Interviewer: The target is endoribonuclease YbeY from Alphaproteobacteria, possibly just one domain of it. Where does the 82-residue minibinder sit?

Target sequence: MSADRQSRSPRARSGVTIVVADPAWRRALPRPVGWVREVAQATLAAAGRMQDRLTVALADDQAVRVLNARYRGQDKPTNVLSFPSTDLAEGLGDIILARQTVLAEASRQGKPNAHHLAHLVAHGVLHLLGHDHARAGAAARMERLERRVLAGFAIPDPYRLPARTGWRAA

Starting binder: MTSELYTFFKAIYKALEEAESEEEIEELFGVLRAFYKAFMDNEENEEISDEEYEKRREEQKKYLKKLYKEIEKLKKKKKKKQ

Predicted starting complex, target first:
Amino acid sequence: MSADRQSRSPRARSGVTIVVADPAWRRALPRPVGWVREVAQATLAAAGRMQDRLTVALADDQAVRVLNARYRGQDKPTNVLSFPSTDLAEGLGDIILARQTVLAEASRQGKPNAHHLAHLVAHGVLHLLGHDHARAGAAARMERLERRVLAGFAIPDPYRLPARTGWRAA
Amino acid sequence: MTSELYTFFKAIYKALEEAESEEEIEELFGVLRAFYKAFMDNEENEEISDEEYEKRREEQKKYLKKLYKEIEKLKKKKKKKQ
């Protein structure tokens, strides 16, 4: 029987890496790195892909805008930019989040920053896994996975039409 | 092992190859510099052994230095041709 080290969390063996490219994220949430990792890991688990690797960069609007010019004409949201890998040995790819846009959207929608961030992280991870919402059936499956992940964190269904303005289906 | 942000850095390299203006090149450089600093300062590395941390940082540092030098060569090449 081999002795397993318990001094390191399963996080040390996780394929999810968080990079804080914009330090202002730490003022937007108490634990942005831990939160994003938890959501990304839960999304991989919901998709049956816990062994996959990916990176989430907490960045600003400038970083996303500069690179988004190369992807204009796509259905990519300006709040998040995804770089899917073409080499499976390099993992699923990278997700880059635009802080100012994410925060402004949360404010307009009347929801906590943490809730909106969680939705976008789950959304971005599913995109890296090959999910999309261009077709009605595929969109329904993707939204169902997103709702399941968010419910695990007690976050209200982002696709439900609330009485307040600011909620929108993605 | 050193695949963090790999697809992102490849995208920056491709964008620099395609860039036509000094303004675009400088903006891409700014993004690269910010991500390089963030990559080197990643707090998650504090949760591993000192030996593994140092090994990982040295590998990352070498990779990013190579990429940065290639980008500088592209910047000079574009300036010279314009």

Designer: Two binder helices and their flanking loops lie across the target's strands and an adjoining helix, covering hydrophobic side chains bordered by charged ones. All structures and outcomes here are computed predictions, not measurements. Each candidate is compared with the parent, the best design so far.

Interviewer: What does glutamine in place of Glu44 do, in a binder loop?

Designer: Predicted affinity holds about level, so the parent stays. Glutamate rests against target Val33, whereas glutamine hydrogen-bonds to the target's Arg37 and Ile18 backbone, apparently an even trade.

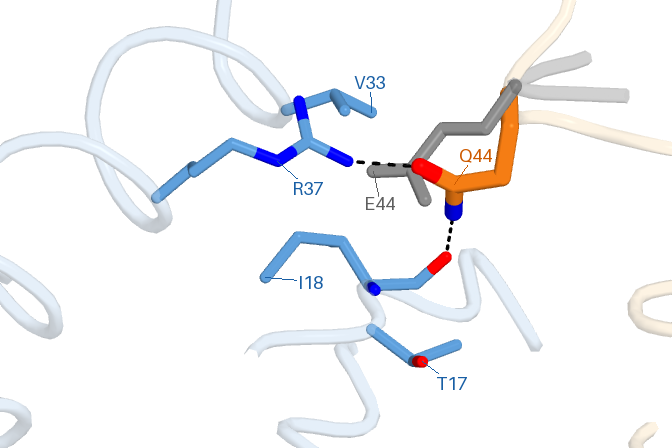
Glutamine (orange) in place of binder Glu44 (gray), with target Thr17, Ile18, Val33 and Arg37 in blue. The close-ups each come from a single predicted structure, whose polar contacts are dashed; the discussion ignores those that don't recur across predictions.

Interviewer: And leucine in place of Ala38, in the binder's second helix?

Designer: Predicted affinity falls. Alanine sits against target Ala21, and the leucine candidate cannot be placed reliably. Crowding is plausible, but there is no dependable structure to confirm it.

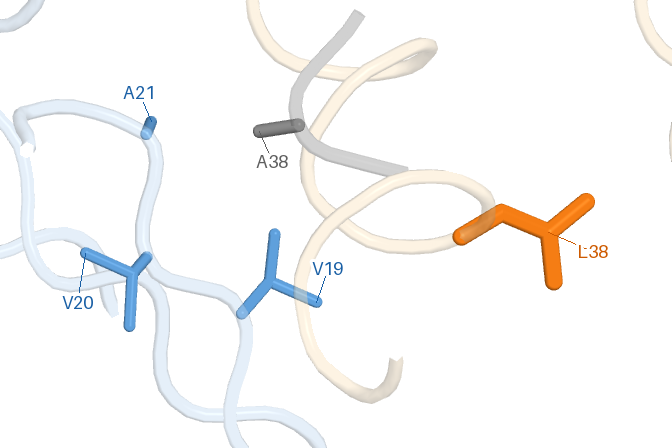
Leucine in place of binder Ala38, overlaid on the parent's pose beside target Val19, Val20 and Ala21.

Interviewer: What about serine in place of Ala19, between the binder's helices?

Designer: Predicted affinity rises, and this becomes the parent. Either residue only grazes target Arg70, so local contacts don't explain the gain. Elsewhere, binder Leu5 gains a backbone hydrogen bond to target Thr55, and binder Val31 meets target Leu67 as binder Ile12 leaves it.

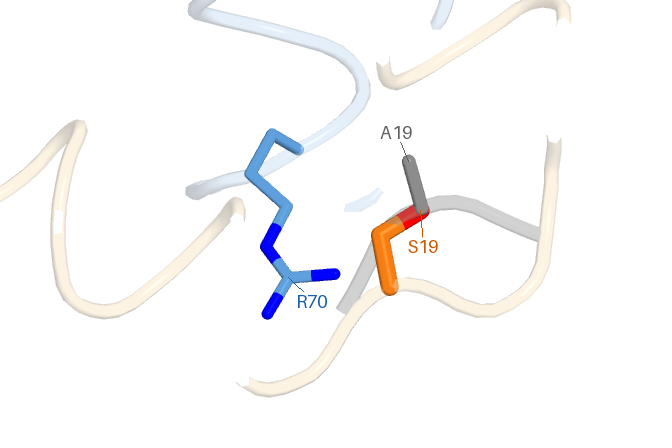
Serine in place of binder Ala19, with target Arg70.

Interviewer: Aspartate in place of Ser3, in the binder's opening loop?

Designer: That lowers predicted affinity. Serine shares a backbone-to-backbone hydrogen bond with target Glu90. Aspartate still touches Glu90 but loses the bond and brings two negative charges together, which probably costs it.

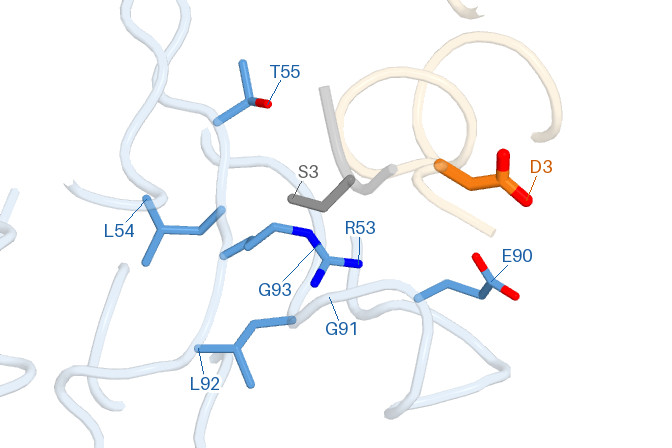
Aspartate in place of binder Ser3, with target Arg53, Thr55 and Glu90.

Interviewer: How does proline in place of Glu4 fare, in the same loop?

Designer: Predicted affinity rises sharply, and the substitution joins Ser19 in the parent. Glutamate touches and hydrogen-bonds to target Thr17, while proline keeps only the packing. Its ring restricts the backbone, so it may hold the loop in a shape suited to binding.

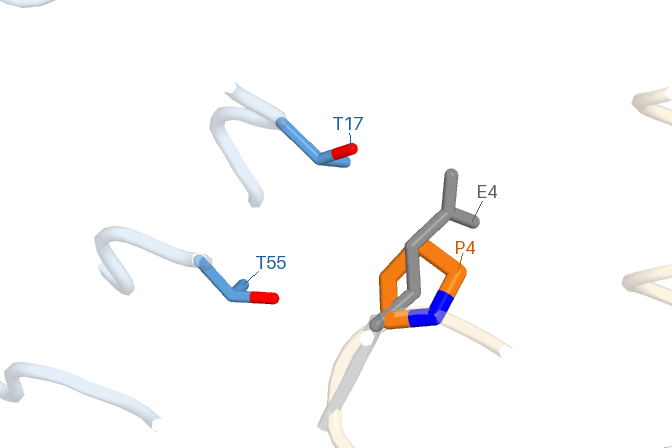
Proline in place of binder Glu4, with target Thr17 and Thr55.

Interviewer: And alanine in place of Asn45, in the loop after the binder's second helix?

Designer: There is a fall in predicted affinity. Neither residue keeps a consistent contact with the target, so the contacts leave this unexplained.

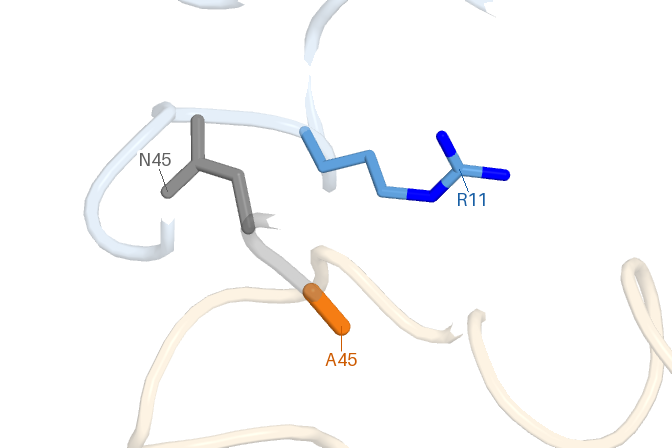
Alanine in place of binder Asn45, with the parent overlaid on the new pose and target Arg11 shown.

Interviewer: What comes of leucine in place of Ala11, in the binder's first helix?

Designer: Predicted affinity is essentially unchanged, and alanine stays. Both residues lie against target Tyr71 and Phe83, with a backbone hydrogen bond to Tyr71. Other contacts come and go, and the larger side chain seems to fit without adding anything.

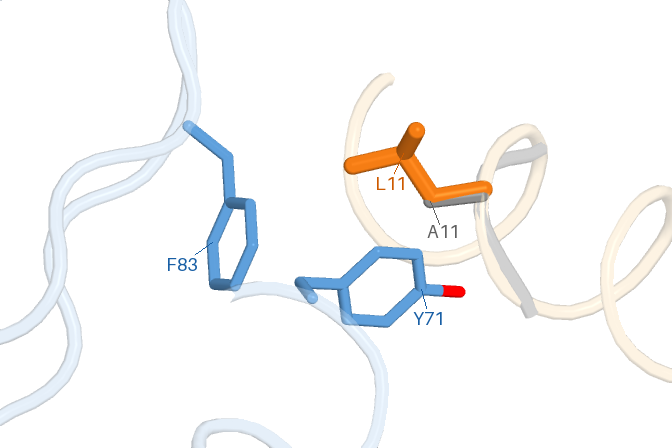
Leucine in place of binder Ala11, with target Tyr71 and Phe83.

Interviewer: Tyrosine in place of Phe8, in that helix?

Designer: Predicted affinity falls. Tyrosine keeps phenylalanine's contacts with target Leu67, Phe83, Asp94 and Ile96, and adds a hydrogen bond to the target's Ala63 backbone. That may not repay the cost of burying a hydroxyl in a largely nonpolar pocket. The salt bridge from binder Lys10 to target Glu90 also goes.

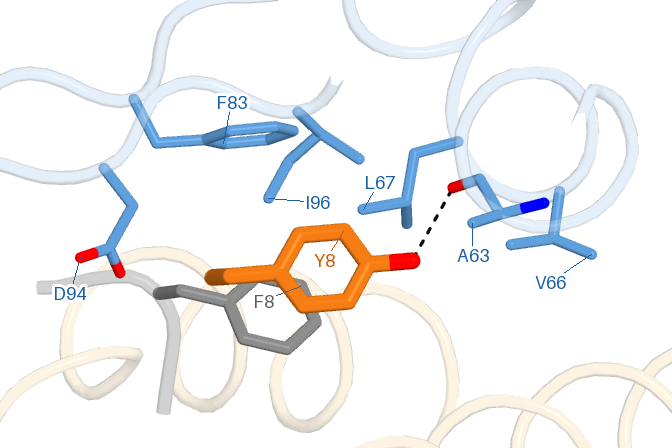
Tyrosine in place of binder Phe8, with target Ala63, Leu67, Phe83, Asp94 and Ile96.

Interviewer: And tyrosine in place of Ile12, a turn further along?

Designer: Predicted affinity falls steeply. Isoleucine brushes target Leu67 and Tyr71 in this parent, while tyrosine finds no stable contact. The bulky ring may fit poorly, though losing such light contacts hardly explains so large a drop.

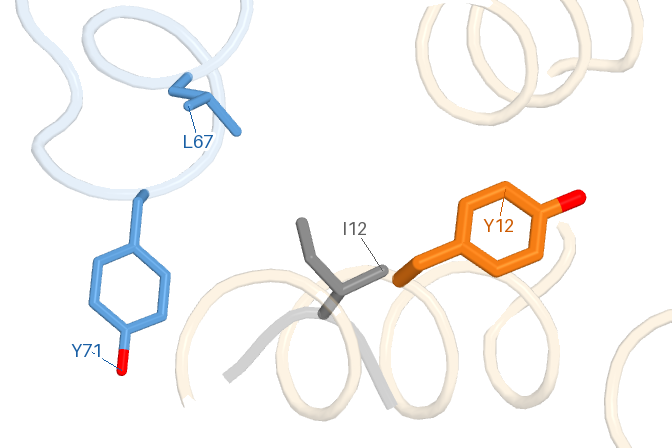
Tyrosine in place of binder Ile12, with target Leu67 and Tyr71.

Interviewer: What about leucine in place of Glu24, in the binder's second helix?

Designer: Predicted affinity drops. Glutamate forms a salt bridge with target Arg70, whereas leucine merely skims that arginine and target Val66. Losing the charge pair is the likely cause.

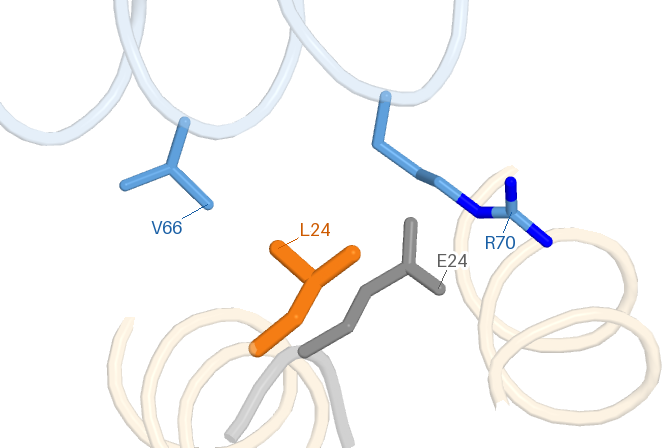
Leucine in place of binder Glu24, with target Val66 and Arg70.

Interviewer: Proline in place of Thr7, near the start of the binder's first helix?

Designer: Predicted affinity rises, so the parent now carries Pro4, Pro7 and Ser19. Threonine touches target Phe83 and Ser85, and proline extends this to Pro84 and Asp94. A helix's first turn often tolerates proline, and the broader packing may help. Other contacts change too, including a new hydrogen bond from binder Glu27 to target Gln62.

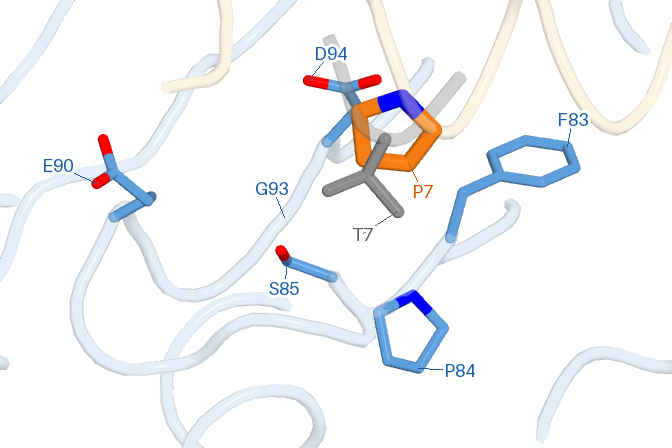
Proline in place of binder Thr7, with target Phe83, Pro84, Ser85 and Asp94.

Interviewer: How about lysine in place of the binder's Ala11?

Designer: This candidate's predicted affinity falls. Lysine retains alanine's contact with target Phe83 and adds a backbone hydrogen bond to target Tyr71. However, the binder shifts, and its Pro7 comes away from target Phe83 and Pro84. Since leucine is tolerated in an earlier parent, charge or reach seems a likelier problem than bulk alone.

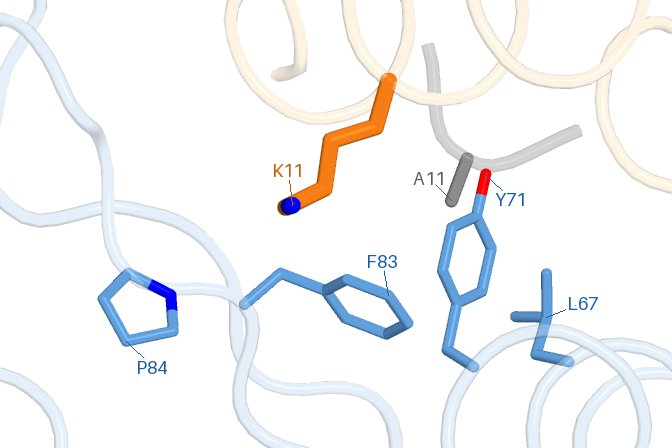
Lysine in place of binder Ala11, with target Leu67, Tyr71, Phe83 and Pro84.

Interviewer: And leucine in place of the binder's Phe8?

Designer: Predicted affinity barely moves, and phenylalanine stays. Leucine gives up packing against target Asp94 and Ile96, but keeps target Leu67 and Phe83 and the backbone hydrogen bond to Asp94. An aromatic ring appears optional here.

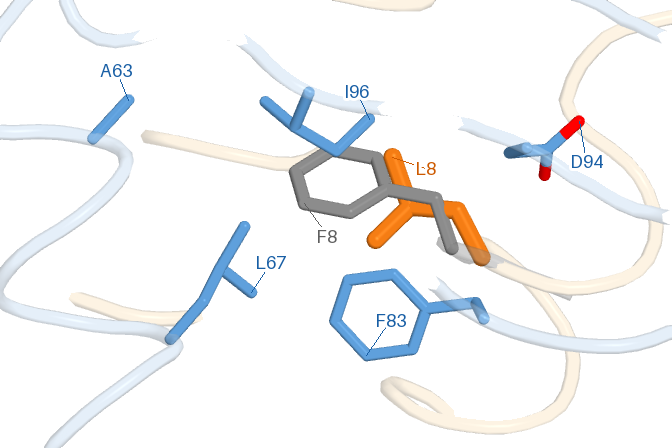
Leucine in place of binder Phe8, with target Leu67, Phe83, Asp94 and Ile96.

Interviewer: What does methionine in place of the binder's Ala38 do?

Designer: It brings a large fall in predicted affinity. Methionine reaches target Val20 as well as Ala21, but binder Glu27 and Val31 stop packing against target Gln62. Together with the leucine result at this position, that suggests the helix needs a small residue here to seat properly.

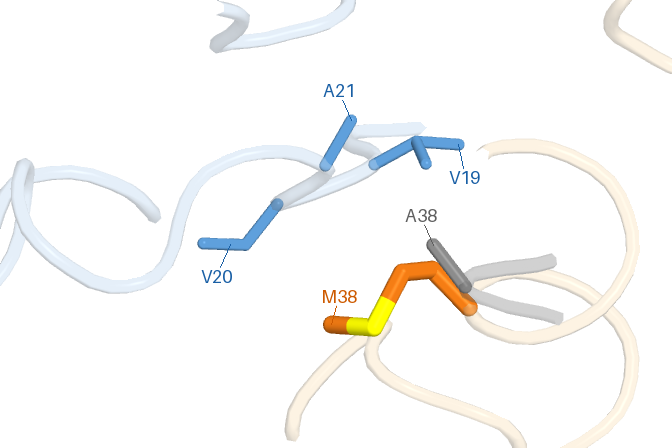
Methionine in place of binder Ala38, with target Val19, Val20 and Ala21.

Interviewer: Lysine in place of the binder's Phe8?

Designer: Predicted affinity falls sharply. The binder repositions, and lysine lies outside phenylalanine's pocket, touching target Thr17 and hydrogen-bonding to target Thr55. Burying a charge among the target's Leu67, Phe83 and Ile96 is presumably too costly, which fits the pocket accepting leucine more readily than tyrosine.

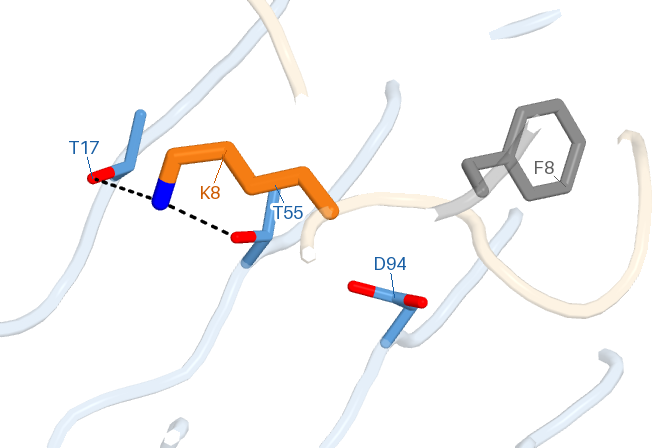
Lysine in place of binder Phe8, with the parent overlaid on the new pose beside target Thr17, Thr55 and Asp94.

Interviewer: What about phenylalanine in place of Leu5, in the binder's opening loop?

Designer: Predicted affinity ends up far lower. Leucine nestles against target Val19 and makes a backbone hydrogen bond to target Asp94. Phenylalanine holds no lasting contact, and binder Thr2 and Pro4 lose packing too, so the ring may dislodge the loop.

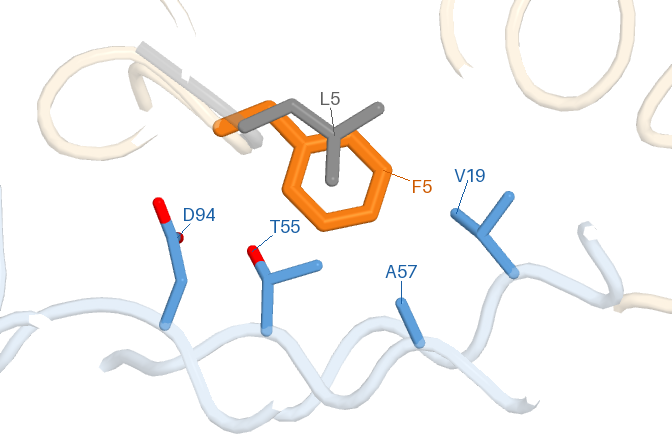
Phenylalanine in place of binder Leu5, with target Val19, Thr55, Ala57 and Asp94.

Interviewer: And histidine in place of the binder's Glu24?

Designer: Predicted affinity falls. Histidine touches and hydrogen-bonds to target Arg70 but, being mostly neutral, doesn't reproduce the salt bridge. Binder Glu18 also loses its bridge to Arg70, although binder Glu27 gains one. As with leucine, the result suggests that position 24 prefers a negative charge.

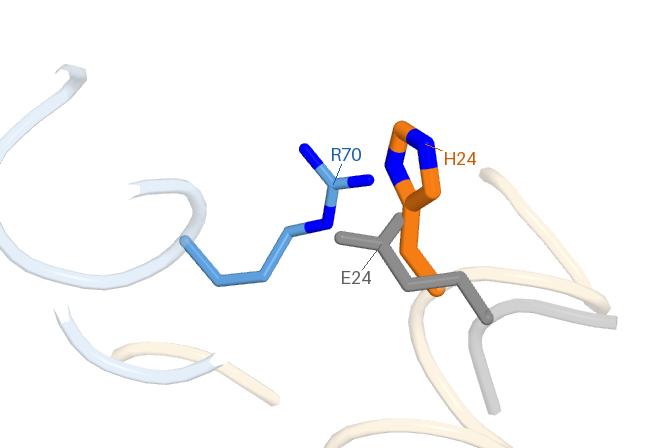
Histidine in place of binder Glu24, with target Arg70.

Interviewer: How does alanine in place of the binder's Glu44 fare?

Designer: Predicted affinity falls a long way. Neither this parent's glutamate nor the alanine touches the target consistently, so direct contacts offer no explanation. Given glutamine's neutral result earlier, the loop may prefer a longer polar side chain, but that is conjecture.

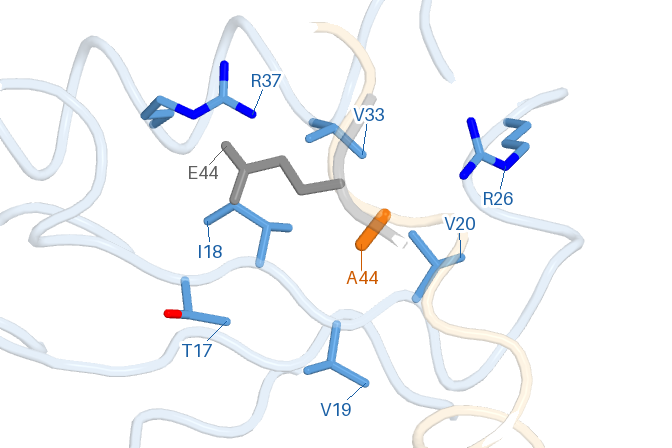
Alanine in place of binder Glu44, with target residues including Ile18, Val33 and Arg37.

Interviewer: Which design is best overall?

Designer: The one with proline in place of Glu4, proline in place of Thr7 and serine in place of Ala19. Its predicted affinity is far above the starting binder's, and its interface is modelled with confidence.

Final binder: MTSPLYPFFKAIYKALEESESEEEIEELFGVLRAFYKAFMDNEENEEISDEEYEKRREEQKKYLKKLYKEIEKLKKKKKKKQ

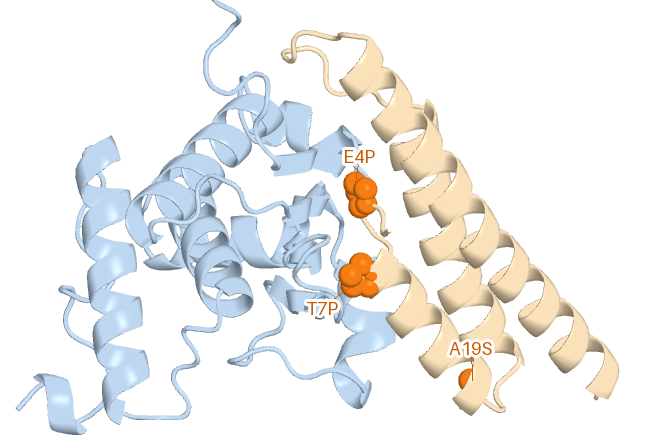
The final complex, with the target pale blue, the binder pale orange and the side chains of binder Pro4, Pro7 and Ser19 as orange spheres.

Interviewer: So what does this target want from a binder?

Designer: The predictions favor a closely fitted nonpolar core. Binder position 8 takes phenylalanine or leucine against target Leu67 and Phe83, position 11 takes alanine or leucine, and position 12 prefers isoleucine to tyrosine. In the second helix, binder Leu28 and Val31 cover target Val66, and binder Phe35 spans the target's Ile96 and nearby alanines, though no substitution tests those three. Position 38 does best kept small against target Ala21.

Near the binder's amino terminus, they favor Pro4 against target Thr17 and Thr55, Leu5 against target Val19, and Pro7 against target Phe83 and Pro84. Around the rim, binder glutamates meet target arginines: Glu18 and Glu24 with Arg70, Glu27 with Arg65, and Glu46 and Glu47 with Arg37. Of these, only Glu24 is tested directly. Binder Ser19, Asn45 and a glutamate or glutamine at 44 are also favored, for reasons the contacts leave unclear.

The predictions argue against larger side chains at binder positions 5, 12 and 38, a hydroxyl at 8, lysine at 8 or 11, an acid at 3 beside target Glu90, and giving up the negative charge at 24.